# A minibinder against a chalcone isomerase-like protein from Shimia

The target was a chalcone isomerase-like protein from Shimia, possibly a single domain of it, and the binder was a 70-residue minibinder.

Target sequence: MQTRLPIRGRMLIMTLSLLLPVAFAAKAKADVAPEVRTVVSQPAELGEGAFRWLGFKVYDAQLFTPGGRGFDWDRPFALQLDYARKVRSEILLRASMDELERMEGARADHGEIRAKLTQCLRDVRPGDRVVSAPRGANTLDFWVNGSKTCRLQHAGIRDRYMAIWLSEDARDQALARQLRGAAG

Starting binder sequence: SFIEIAEALGLDEDELKIAAKRFEKIAKKNGVDLTIEFDKGGKPYYYYRSSDSTNKLLSRLESFGVVYNE

In silico complex, binder last:
């Protein structure tokens, strides 16, 4: 008489089978800039931070190393700057030379370094990606938005120029520690 | 200089006033009693007691690399 079993099957099936999938997009390593892949094998971000002038963000910075492993001057790395504001190349040059002189003092070759950097540094605009990477102790390569724009060759230039961001003498030590991926 | 960097970064009028206040704080913290005033055209200028020592301190603070933590 009460052989009507209608509800159990319908309640179970119809209400639970319409779950919308939550799409979790995994962050793929394919978001590493192509130019970084040309100079760093298996590149991964070691660290990141922002440079600010009087609290205004000028750029976001990322340091890429092989496998995201700890920083080593003598191993491949690439510094990527993503600019949030325009900056004229004259300001970039003056800042670079001021920091170089502050860190190492005046040297006879600073005029040559200035001349070579003048040929490498470009005006940047919001959204521009600038990558700099050493090719050994005496060579720096530069890219703007994926296009290689400069190869600078000068004695010791890797350590001397990249020290602006990465050394214990960097003016912004918080950013330097962030970029070097201090054990978080 | 402060104004050269502000122009190079394209700060608007409101941002420039904020930057000026922050630079005043840095200068005072470093021993330079500096006020930044604006003329009728919105151009900033310094108001402070000039000396060799204060000018040297101010010149050192007028860098793209100056750190502001507050």
């Amino acid at each position: 008489m009460q052989t009507r079993l209608p509800i159990r099957g319908r309640m179970l099936i119809m209400t639970l089978s319409l779950l919308l999938p939550v799409a979790f997009a995994a962050k793929a390593k394919a978001d590493v800039a192509p130019e970084v892949r040309t100079v760093v094998s298996q590149p991964a971000e070691l660290g990141e931070g922002a440079f600010r002038w009087l609290g205004f963000k000028v750029y976001d910075a990322q340091l890429f190393t092989p496998g995201g492993r700890g920083f080593d001057w003598d191993r491949p790395f690439a510094l990527q700057l993503d600019y949030a504001r325009k900056v004229r190349s004259e300001i970039l040059l003056r800042a670079s030379m001021d920091e170089l002189e502050r860190m190492e003092g005046a040297r006879a070759d600073h005029g040559e370094i200035r001349a070579k950097l003048t040929q490498c540094l470009r005006d940047v605009r919001p959204g521009d990606r600038v990558v700099s990477a050493p090719r050994g102790a005496n060579t720096l390569d530069f890219w703007v938005n994926g296009s290689k724009t400069c190869r600078l060759q000068h004695a010791g230039i890797r350590d001397r120029y990249m020290a602006i961001w990465l050394s214990e003498d960097a003016r912004d030590q918080a950013l330097a520690r962030q970029l070097r991926g201090a054990a978080g | 200089s402060f104004i050269e960097i502000a122009e190079a970064l394209g700060l608007d009028e409101d941002e420039l006033k904020i930057a000026a206040k922050r630079f005043e704080k840095i200068a005072k913290k470093n021993g330079v009693d500096l006020t930044i005033e604006f003329d009728k055209g919105g151009k900033p200028y310094y108001y402070y007691r000039s000396s060799d020592s204060t000018n040297k301190l101010l010149s050192r603070l007028e860098s793209f690399g100056v750190v502001y933590n507050e």

The site on the target included a strand-and-loop stretch rich in hydrophobic side chains (Phe51, Trp53, Leu54, Phe56 and Val58) and a helix carrying Ile91, Ala95 and Glu99. Nearby loops supplied the basic residues Arg85, Lys86, Arg88 and Arg171.

All structures were computed, and every effect on binding reflects a prediction model's assessment of the interface rather than a measurement. Each mutant was made from the running best, initially the starting design, and compared with it.

## The helices and loops around target Trp53 and Phe56

Swapping binder Ala8 to Arg, Glu15 to Lys and Ile18 to Met was predicted to diminish binding sharply. Ala8 had rested against target Ile91, while Glu15 and Ile18 had covered target Phe56, with Glu15 also forming a salt bridge to target Arg85. The model could not place the mutant reliably. Added positive charge near a basic target loop was a plausible cause, though no swap could be blamed individually.

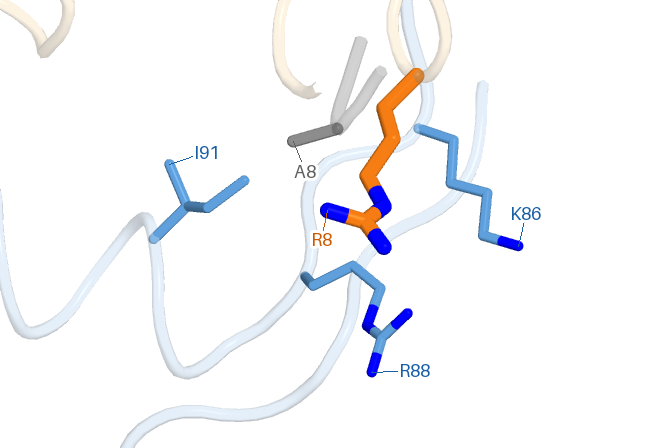
Binder Ala8 to Arg, with the old side chain in gray, the new one in orange, and target Lys86, Arg88 and Ile91 in blue. Here and below, any dashes link polar atoms that lie close in one sampled model; the description keeps to bonds found in a majority of the models.

A mutant with binder Glu7 to Leu, Phe23 to Arg and Phe64 to Leu was less likely to bind, by the model. Phe64 had nestled among target Phe51, Trp53, Val58, Ile91 and Ala95, whereas Leu64 found no lasting partner. Arg23 kept the contact with target Leu54, though binder Tyr68 lost it, and position 7 gave up only a glancing touch on target Lys86. Removing the ring at position 64 probably cost the most.

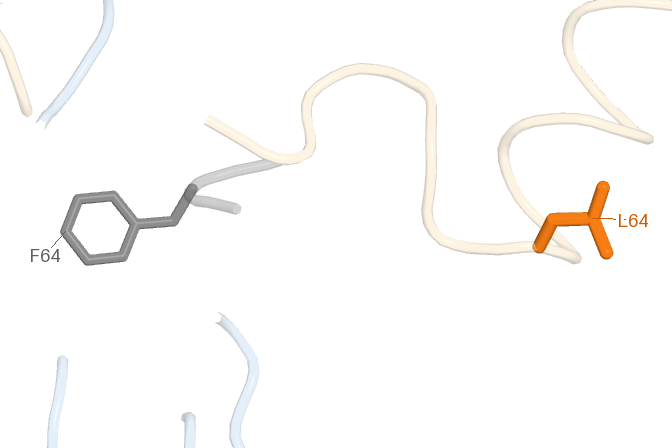
Binder Phe64 to Leu, with the old binder superimposed on the new pose.

Binder Ala6 to Met, Ala8 to Gly and Gly65 to Met together left predicted binding about the same. Met6 stayed against target Trp53, and Met65 reached target Phe51 and Glu99, where glycine had offered little. However, Gly8 only grazed target Ile91, and binder Leu9 and Leu11 lost target Val58 and Phe56, respectively. Gains and losses may have cancelled, and the swaps were not kept.

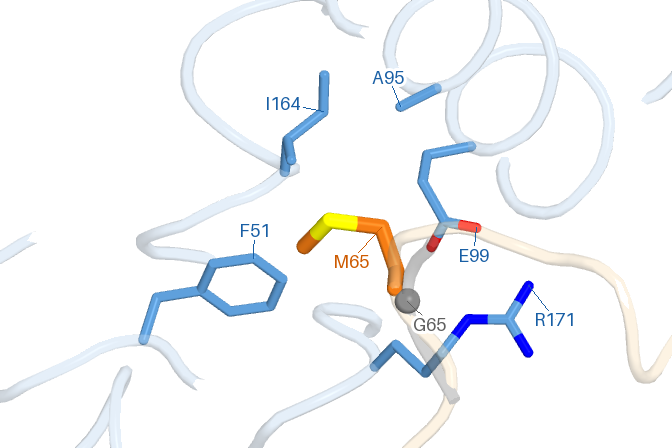
Binder Gly65 to Met beside target Phe51, Ala95, Glu99, Ile164 and Arg171.

The combination of binder Ala6 to Tyr, Leu11 to Gln and Val66 to Gln was predicted to diminish binding. Despite its size, Tyr6 hardly met target Trp53, against which alanine had fitted, and Gln11 lost leucine's contact with target Phe56. Gln66 gained a hydrogen bond to target Arg171, but this apparently did not make up for the poorer hydrophobic packing.

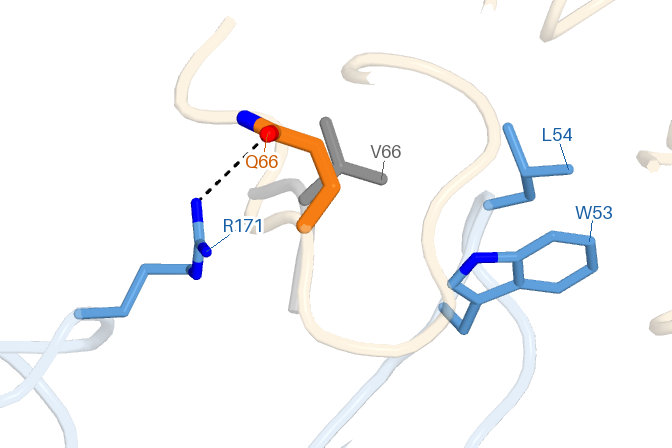
Binder Val66 to Gln with target Trp53, Leu54 and Arg171.

With Ile5 to Tyr, Ala6 to Arg and Glu15 to Tyr, the binder was far less likely to bind, by the model. Ile5 and Ala6 had both lain against target Trp53, and Glu15 had paired with target Arg85. No dependable pose emerged, so crowding of the tryptophan and loss of the salt bridge could only be inferred from the old contacts.

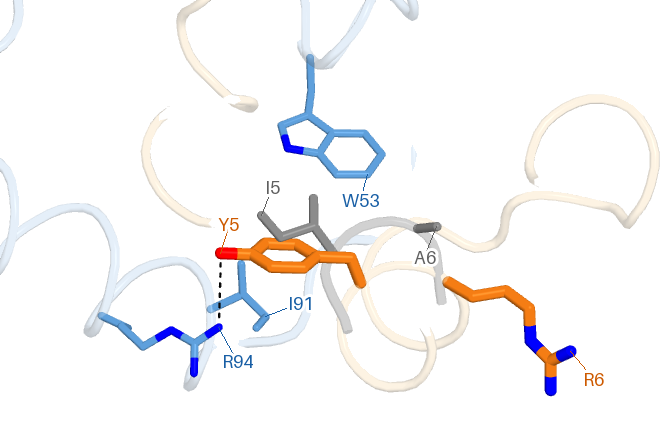
Binder Ile5 to Tyr and Ala6 to Arg near target Trp53, Ile91 and Arg94.

Swapping binder Leu11 to Phe, Arg60 to Asp and Gly65 to Met was predicted to boost binding, and this mutant became the running best. Where leucine had met only target Phe56, Phe11 also reached target Trp53 and Arg85, neighbours that suit an aromatic ring. Met65 again lay against target Phe51 and Glu99, while position 60 had no stable contact before or after. Backbone hydrogen bonds also appeared from binder Ala8 to target Arg88 and from binder Ser63 to target Trp53. The gain could not be assigned to any one swap.

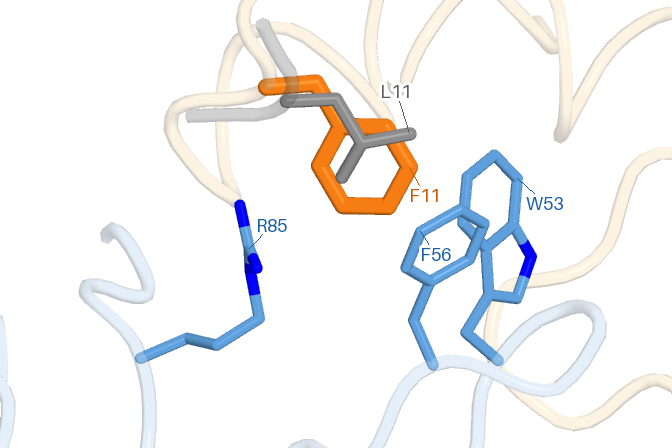
Binder Leu11 to Phe among target Trp53, Phe56 and Arg85.

## The pocket by target Phe51 and the loop around target Arg88

On its own, binder Met65 to Tyr made the design more likely to bind, by the model, and was carried into the running best. Tyr65 kept methionine's contacts with target Phe51 and Glu99 and added target Ala95, Ile164 and Arg171. A ring with a polar tip seemed well matched to this partly hydrophobic, partly charged pocket. Binder Asp60 now formed a salt bridge with target Arg171, and binder Phe64 traded target Trp53 and Val58 for Leu92.

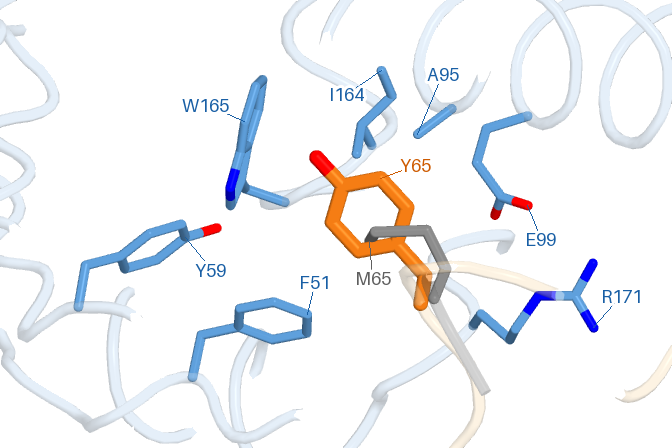
Binder Met65 to Tyr with target Phe51, Tyr59, Ala95, Glu99, Ile164, Trp165 and Arg171.

Binder Ile5 to Thr, Leu9 to Phe and Phe64 to Tyr were together predicted to diminish binding greatly. Thr5 and Phe9 kept the partners of the residues they replaced. Tyr64 held on to target Phe51 and Ala95 but lost Val87, Ile91 and Leu92, and the salt bridge from binder Asp60 disappeared. A hydroxyl may have been unwelcome in this nonpolar patch, although the other swaps could also have spoiled the fit.

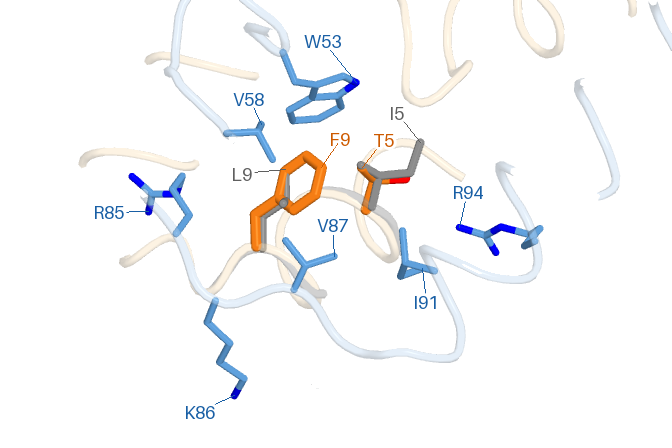
Binder Leu9 to Phe and Ile5 to Thr, with target residues including Trp53, Val58, Arg85, Val87 and Ile91.

The single swap of binder Ala8 to Gly made no appreciable difference to predicted binding and was not adopted. Glycine preserved the main-chain hydrogen bond with target Arg88 but gave up alanine's packing against target Arg88 and Ile91. The methyl group therefore seemed to contribute little.

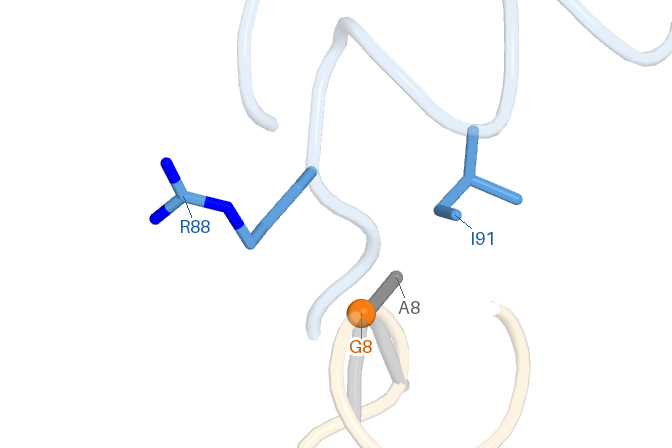
Binder Ala8 to Gly next to target Arg88 and Ile91.

A mutant carrying binder Gly10 to Trp, Arg22 to Met and Val66 to Trp was much less likely to bind, by the model. Trp10 gained packing against target Lys86 and Arg88, but Met22 lacked arginine's hydrogen bond to the backbone of target Leu54, and Trp66 only brushed target Arg171. The binder shifted, losing its Asp60 salt bridge and Ser63 hydrogen bond. The bulky loop residues or the missing bond at position 22 may have displaced it.

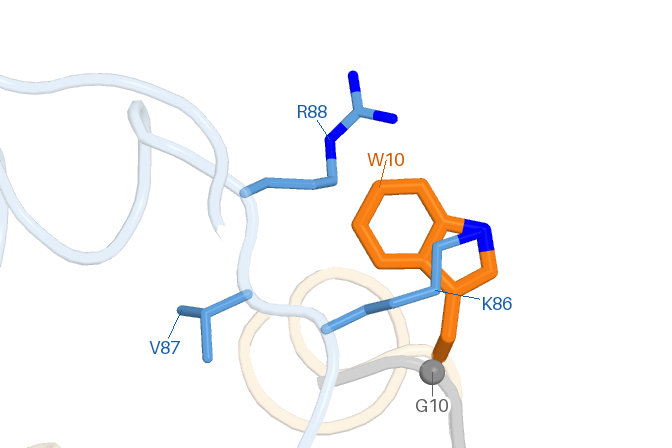
Binder Gly10 to Trp alongside target Lys86, Val87 and Arg88.

Changing only binder Tyr65 to Phe was predicted to diminish binding. The ring still met target Phe51, Ala95, Glu99 and Ile164, but no longer target Arg171, which also lost its salt bridge to binder Asp60. This suggested that the hydroxyl helped to hold the arginine in position, at least in this sequence.

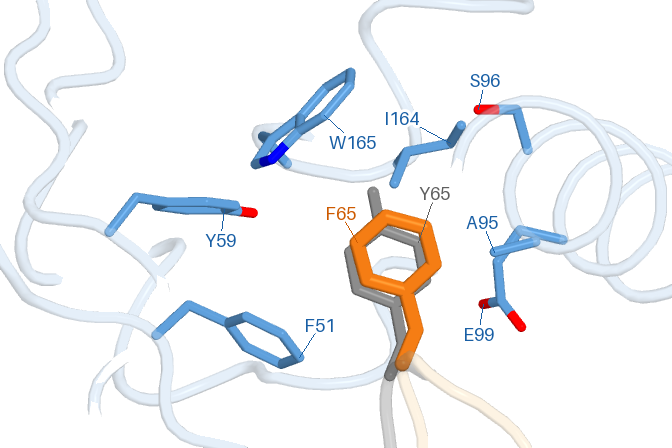
Binder Tyr65 to Phe with target Phe51, Tyr59, Ala95, Ser96, Glu99, Ile164 and Trp165.

Binder Gly10 to Gln, Arg22 to Phe and Phe64 to Leu gave a mutant far less likely to bind, by the model. Gln10 made a backbone hydrogen bond to target Arg85, while Phe22 lay on target Leu54 and Gly55 without arginine's hydrogen bond. Leu64 touched target Phe51 and Trp53 but left Val87, Ile91, Leu92 and Ala95. The pose moved and the binder's Asp60 salt bridge broke. Leucine again appeared a poor substitute at position 64, though it was never tested alone.

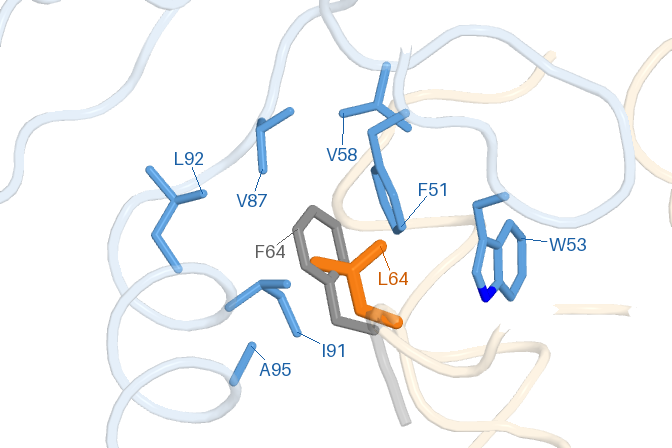
Binder Phe64 to Leu amid target Phe51, Trp53, Val58, Val87, Ile91, Leu92 and Ala95.

## The binder loops facing target Phe56 and Arg171

Swapping binder Phe11 to Met, Ser59 to Lys and Val66 to Gly was predicted to diminish binding. Met11 retained target Trp53 and Phe56 but not Arg85. Position 59 still had no settled contact, and position 66 remained marginal. Elsewhere, binder Tyr65 lost target Arg171 and binder Ser63 lost its hydrogen bond, perhaps because glycine loosened their loop.

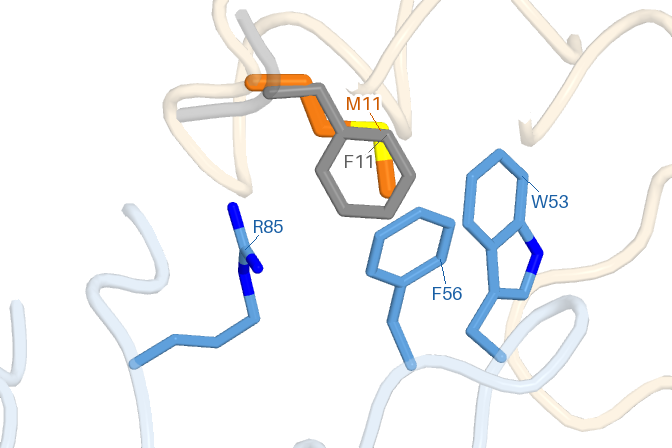
Binder Phe11 to Met with target Trp53, Phe56 and Arg85.

When binder Phe11 to Met came with Arg22 to Asn and Val66 to Ala, the mutant was less likely to bind, by the model. Met11 again missed target Arg85, and Asn22 kept the hydrogen bond to target Leu54 without packing against it. Ala66 only skimmed target Arg171, which parted from binder Asp60 and Tyr65. New contacts, including a hydrogen bond from binder Tyr68 to target Trp53, evidently did not compensate.

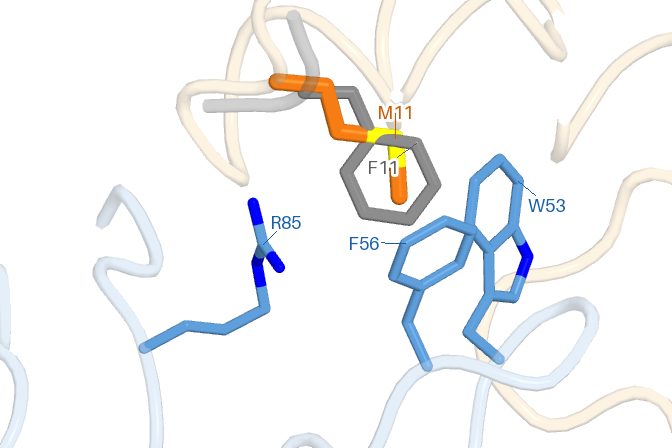
Binder Phe11 to Met in this mutant, beside target Trp53, Phe56 and Arg85.

With Phe11 to Leu, Tyr65 to Phe and Asn69 to Arg, the binder was about as likely to bind as the running best, by the model, and the swaps were not kept. Leu11 touched only target Phe56, Phe65 exchanged target Arg171 for Trp165, and position 69 stayed free of lasting contacts. Binder Asp60 kept its salt bridge this time, so the tyrosine hydroxyl was not essential to it. The contacts did not fully explain why the losses were tolerated.

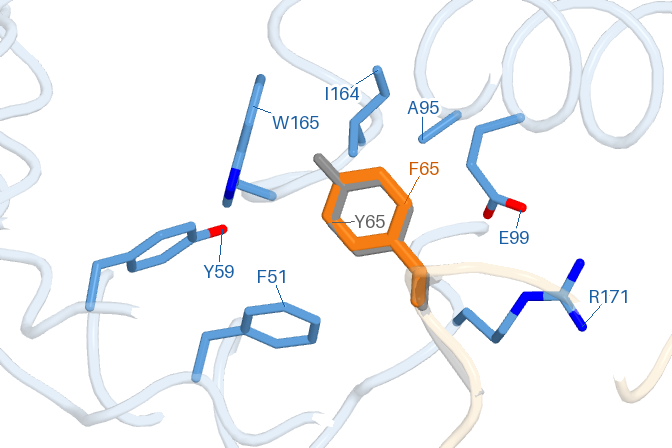
Binder Tyr65 to Phe near target Phe51, Tyr59, Ala95, Glu99, Ile164, Trp165 and Arg171.

## The whole interface

The best design overall carried Leu11 to Phe, Arg60 to Asp and Gly65 to Tyr, and it was far more likely to bind than the starting design, by the model.

Final binder sequence: SFIEIAEALGFDEDELKIAAKRFEKIAKKNGVDLTIEFDKGGKPYYYYRSSDSTNKLLSDLESFYVVYNE

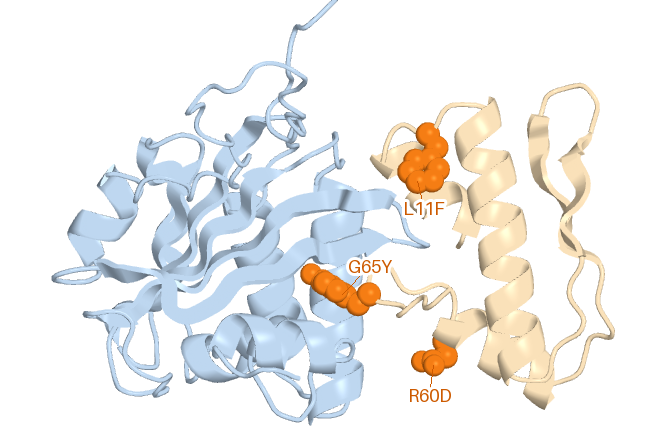
The final complex, with the target in pale blue, the binder in pale orange and the side chains that differ from the start as orange spheres.

The predictions favored a binder with neighbouring aromatic rings at target Phe51: Phe64 for the nonpolar patch by target Ile91, and Tyr65 for the pocket edged by target Glu99 and Arg171. Tyr65 had the clearest support from single swaps. An acidic residue at binder position 60 complemented it by pairing with target Arg171.

Around target Trp53 and Phe56, the favored design used hydrophobic Ile5, Ala6, Leu9, Phe11 and Ile18, although leucine could serve at position 11 in one combination. Binder Glu15 paired with target Arg85, and binder Arg22 both packed against target Leu54 and bonded to its backbone.

On the evidence of combined swaps, the predictions argued against positive charge at binder positions 8 and 15, Tyr or Arg at 6, Gln or Met at 11, and Leu or Tyr at 64. They also disfavored every mutant that replaced binder Gly10, Arg22 or Val66.